The target is a bacterial DUF4440 domain-containing protein.

Target sequence: MKNIITILLLSFSFITYAQHSTQETKVLQLSESLWKAMQQADKQTLVENIAPEAVFVHMGATLVRDKEIEVLQQKGIVLKEVATENTSVRIVGKTAVLLRKLQLTAIVGGNEVVNPFVVTETYTKKGSKWQLLSLSYTKIIY

Starting minibinder sequence: QSEEERLLEEFQRQMEKFLRAFERVLESKSDDEEIVEVILVMLIENMLSERDQFLREMRRLRRQQ

Every effect on binding described here, like every structure, is a computational prediction rather than a measurement.

What happens when the mutation E34D shortens an acidic side chain in the binder's second helix?

Result: Computed binding goes down. Glu34 only grazes the target's Leu63 and Lys67, whereas Asp34 forms a salt bridge with that lysine. The new contact does not explain the decline, though aspartate's poorer fit to a helix may contribute. The starting design remains the parent, the sequence on which the next candidate is built.

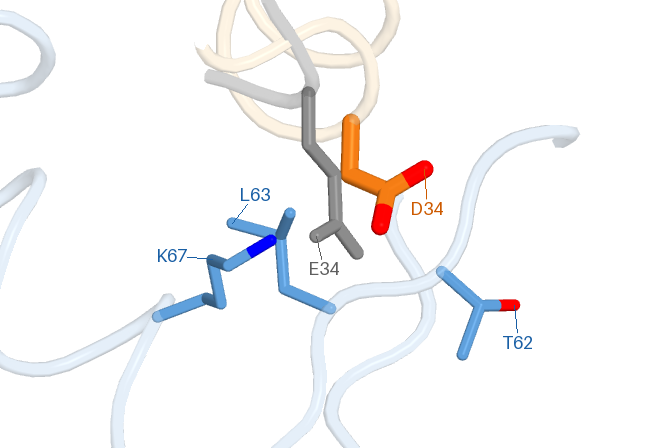
E34D, with the old side chain in gray, the new one in orange, and target residues Thr62, Leu63 and Lys67 in blue. The close-ups each come from a single predicted structure, whose polar contacts are dashed; the discussion ignores those that don't recur across predictions.

What about K17G, which removes a long, charged side chain from the first helix?

Result: Predicted binding is stronger, and this candidate becomes the parent. Neither lysine nor glycine does more than brush the target's Asn111. Elsewhere, binder Arg24 gains a hydrogen bond to the backbone of target Gly109 and rests against Gly110, although binder Ile39 and Leu43 lose some packing. Removing the side chain may let the helix settle differently against this target loop.

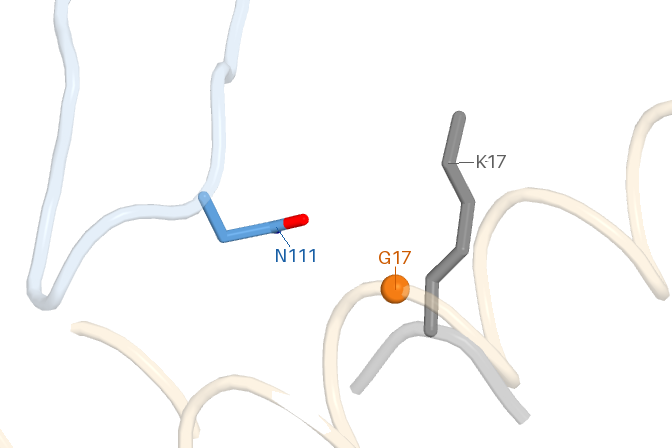
K17G beside the target's Asn111.

One helical turn along, how does the larger side chain of A21L fare?

Result: Computed binding drops sharply, so Ala21 stays. Leucine meets target Asn111 just as alanine does, but binder Arg24 loses its hold on target Gly109 and Gly110, and binder Phe18 leaves target Val113. The added bulk probably wedges the first helix away.

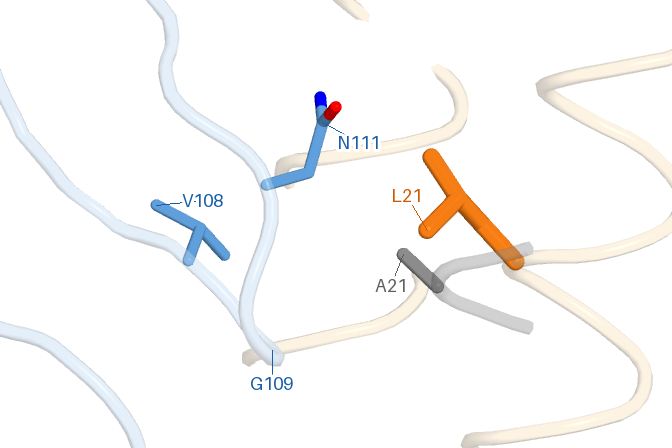
A21L with target residues Val108, Gly109 and Asn111.

Alanine usually suits a helix better than glycine, so what does G17A do?

Result: The mutation is computed to be unfavorable, and Gly17 is kept. Both residues make only glancing contact with target Asn111, but with alanine, binder Phe18 comes off target Val113. Since glycine outperforms both lysine and alanine, even a small side chain may alter how this helix sits.

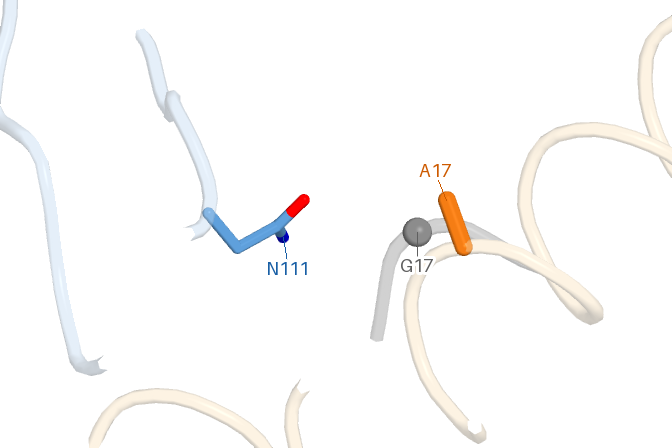
G17A next to the target's Asn111.

And if A21G puts a glycine at position 21 as well?

Result: Predicted binding is weaker. Ala21 nestles against target Asn111, while glycine scarcely reaches that residue or Gly109. With leucine apparently too large and glycine too small, a methyl group seems to match the space, and the parent keeps it.

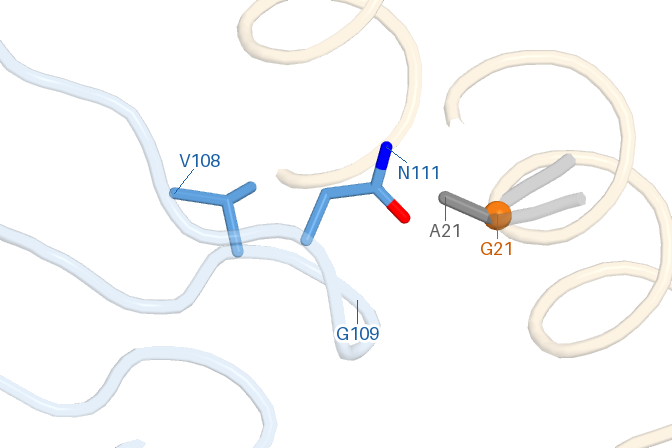
A21G near the target's Val108, Gly109 and Asn111.

In the second helix, what comes of M42I, which trades a flexible hydrophobic side chain for a branched one?

Result: Computed binding goes up, and Ile42 is carried forward. It keeps methionine's contacts with target His58, Ile77 and Val108 and adds Met59. Binder Val38 also gains contact with target His58, and binder Ile39 with target Val108. The more compact isoleucine plausibly lets this largely hydrophobic patch close more snugly.

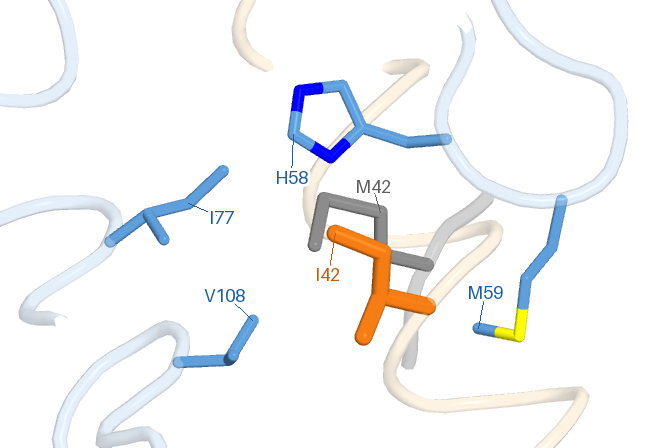
M42I among target residues His58, Met59, Ile77 and Val108.

Does it matter if F18Y adds a hydroxyl to an aromatic ring in the first helix?

Result: Predicted binding is essentially unchanged, and the parent retains Phe18. Either ring lies against target Val113, and the hydroxyl finds no new partner.

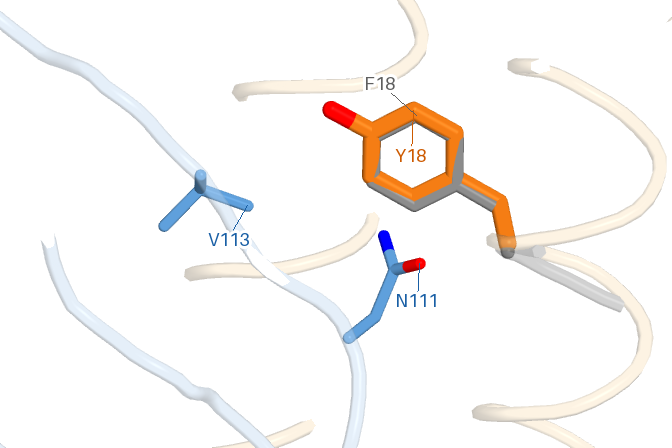
F18Y with the target's Asn111 and Val113.

How does the binder respond to L43V, a smaller hydrophobic residue in the second helix?

Result: Computed binding falls, so Leu43 remains. Leucine sits against target Val108, which valine hardly reaches, and binder Ile39 loses its contact with the same residue. Covering this nonpolar spot appears to take leucine's length.

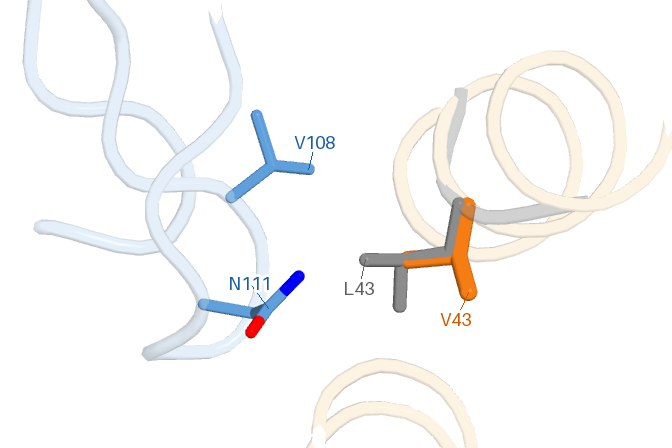
L43V beside target residues Val108 and Asn111.

What if F18A replaces the ring at position 18 with a methyl group?

Result: This candidate has weaker predicted binding and is set aside. Alanine gives up the ring's contact with target Val113 and only skims Asn111. The hydrogen bond from binder Asn46 to target Asn115 also disappears, suggesting that the ring helps to seat nearby parts of the interface.

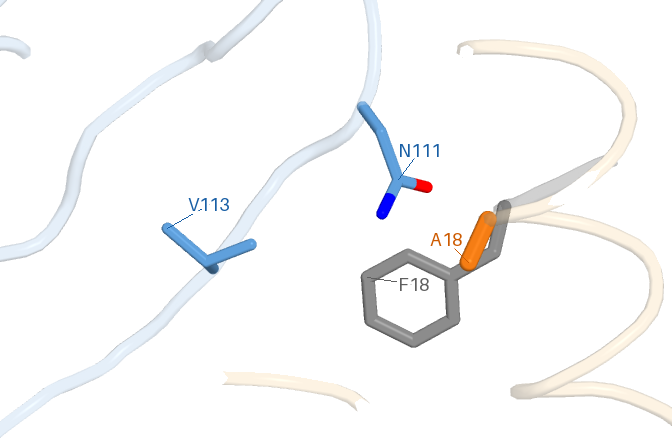
F18A near the target's Asn111 and Val113.

What follows when N46P places a proline in the second helix?

Result: Predicted binding is far weaker, and Asn46 stays. Proline still touches target Val113 but cannot make asparagine's hydrogen bond to Asn115. The first helix suffers too: binder Phe18 parts from target Val113, and binder Arg24 loses its hydrogen bonds to the backbone of target Gly109 and Gly110. Proline lacks the amide hydrogen a helix relies on, so a distortion may spread through the binder.

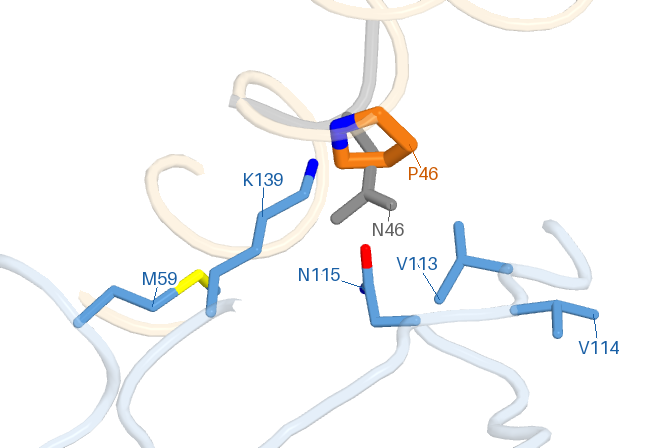
N46P with target residues Met59, Val113, Val114, Asn115 and Lys139.

How does I35L, a change of shape at the same size, play out early in the second helix?

Result: The swap is computed to be unfavorable, leaving Ile35 in place. Isoleucine fits against Lys67, Glu70 and Val71 on a target helix, whereas leucine shifts to Val71 and Gln74. Target Lys67 also trades its salt bridge with binder Asp32 for one with Glu34, and binder Val38 slips off target His58. The position of the branch seems to set how these helices meet.

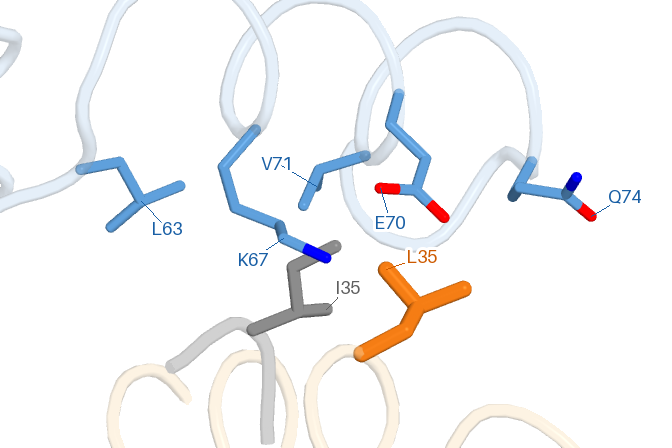
I35L among the target's Leu63, Lys67, Glu70, Val71 and Gln74.

What does reversing a charge in the second helix with E45R do?

Result: Computed binding rises, making this candidate the parent. Like glutamate, arginine leans on target Met59, but it also hydrogen bonds to that residue's backbone. Arginine can donate to a backbone carbonyl, as a charged glutamate cannot, which probably outweighs binder Ile42 losing touch with target Met59.

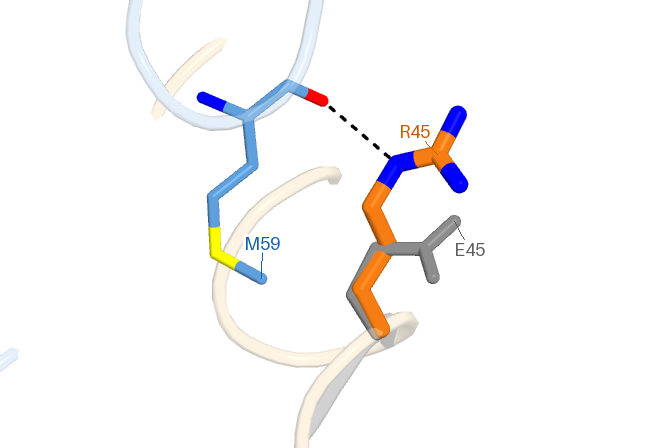
E45R beside the target's Met59.

And a charge reversal in the loop between the binder's helices, D31K?

Result: Predicted binding holds about level, and Asp31 is retained. Neither aspartate nor lysine has a lasting contact with the target, so the charge apparently has little to act on.

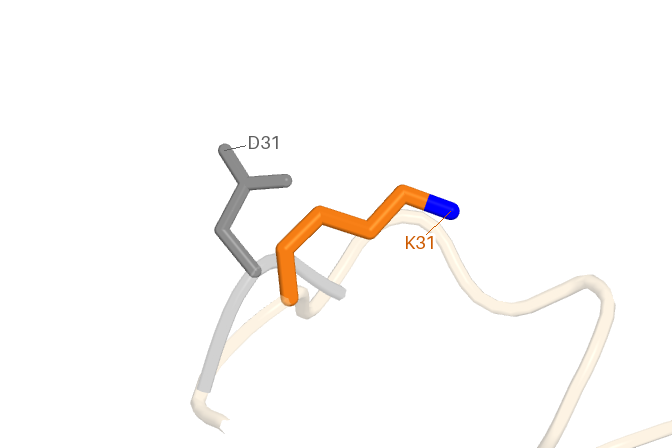
D31K, with no target residue close enough to be drawn.

Farther along the second helix, what is the effect of R56H?

Result: The mutation is computed to be roughly neutral and is not adopted. The long, positive arginine and the shorter histidine both lack a consistent partner on the target.

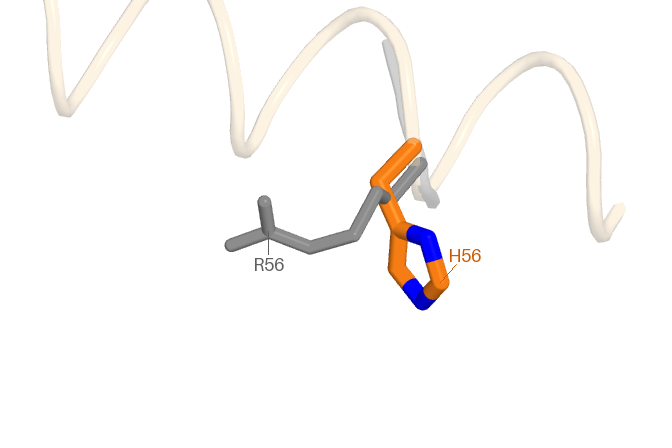
R56H, with no target residue near enough to show.

What happens when D52E lengthens an acidic side chain in the same helix?

Result: Computed binding hardly moves, and the parent keeps Asp52. Glutamate generally favors helices more than aspartate does, but neither engages the target steadily here.

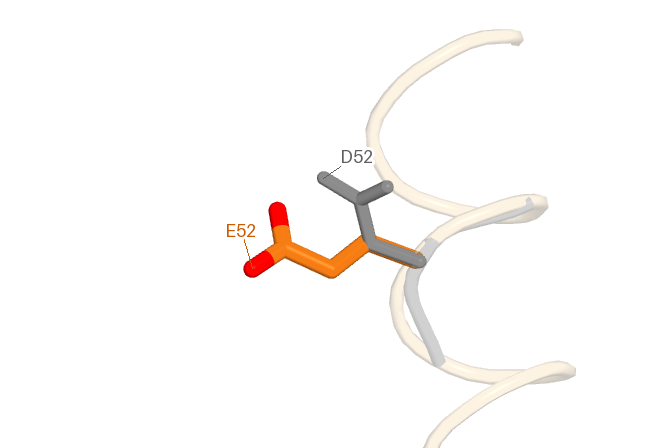
D52E, with no target residue in view.

Now that the parent carries Arg45, how does F18A fare?

Result: Predicted binding is again weaker, so Phe18 stays. As before, alanine loses target Val113 and merely grazes Asn111. This time binder Ile42 separates from target Ile77, while binder Glu34 picks up target Leu63. Because the side effects differ between the two parents, the missing ring contact is the likeliest common cause.

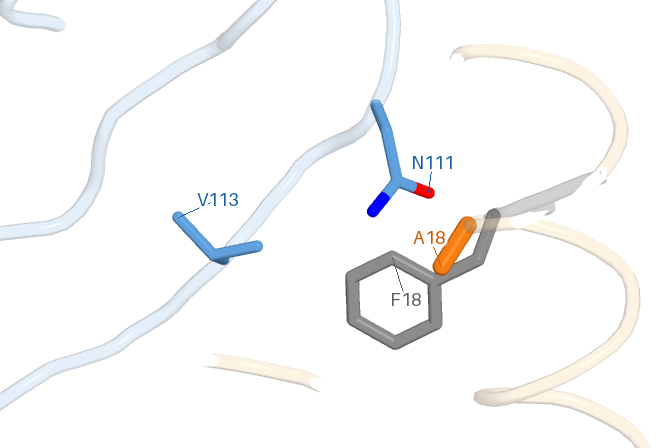
F18A with target residues Asn111 and Val113.

The best design combines K17G, M42I and E45R. Its predicted binding is far stronger than that of the start, and its interface is modelled with confidence.

Final sequence: QSEEERLLEEFQRQMEGFLRAFERVLESKSDDEEIVEVILVILIRNMLSERDQFLREMRRLRRQQ

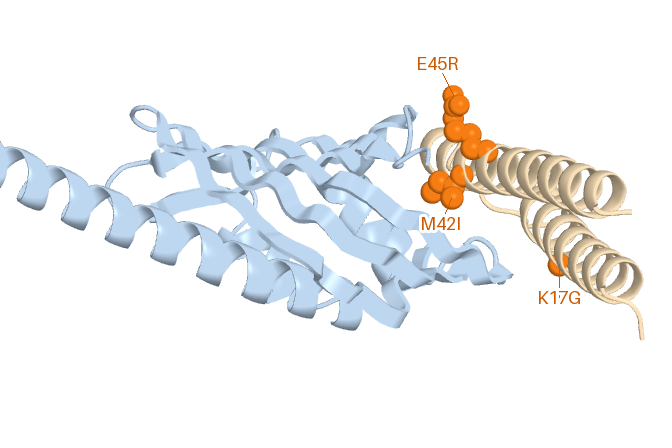
The final complex, with the target in pale blue, the binder in pale orange and the side chains that differ from the start as orange spheres.

What, then, does this target want from a binder? The predictions favor a hydrophobic face on the second helix, with carefully matched shapes: Ile35 against the target helix around Val71, Ile42 against target His58, Ile77 and Val108, and Leu43 reaching target Val108. Binder Val38, Ile39 and Val41 complete that face, though they are untested. Around it, the models favor hydrogen bonds from binder Arg45 to the backbone of target Met59, from binder Asn46 to target Asn115, and from binder Arg24, also untested, to the target's glycine loop.

On the first helix, the predictions prefer glycine at 17, an aromatic ring at 18 to cover target Val113, and alanine at 21 against target Asn111. They argue most strongly against leucine's bulk at binder position 21 and proline at 46, and also against trimming 18, 21 or 43, leucine at 35 and aspartate at 34. The mutations tried at 31, 52 and 56, which have no steady hold on the target, make little computed difference.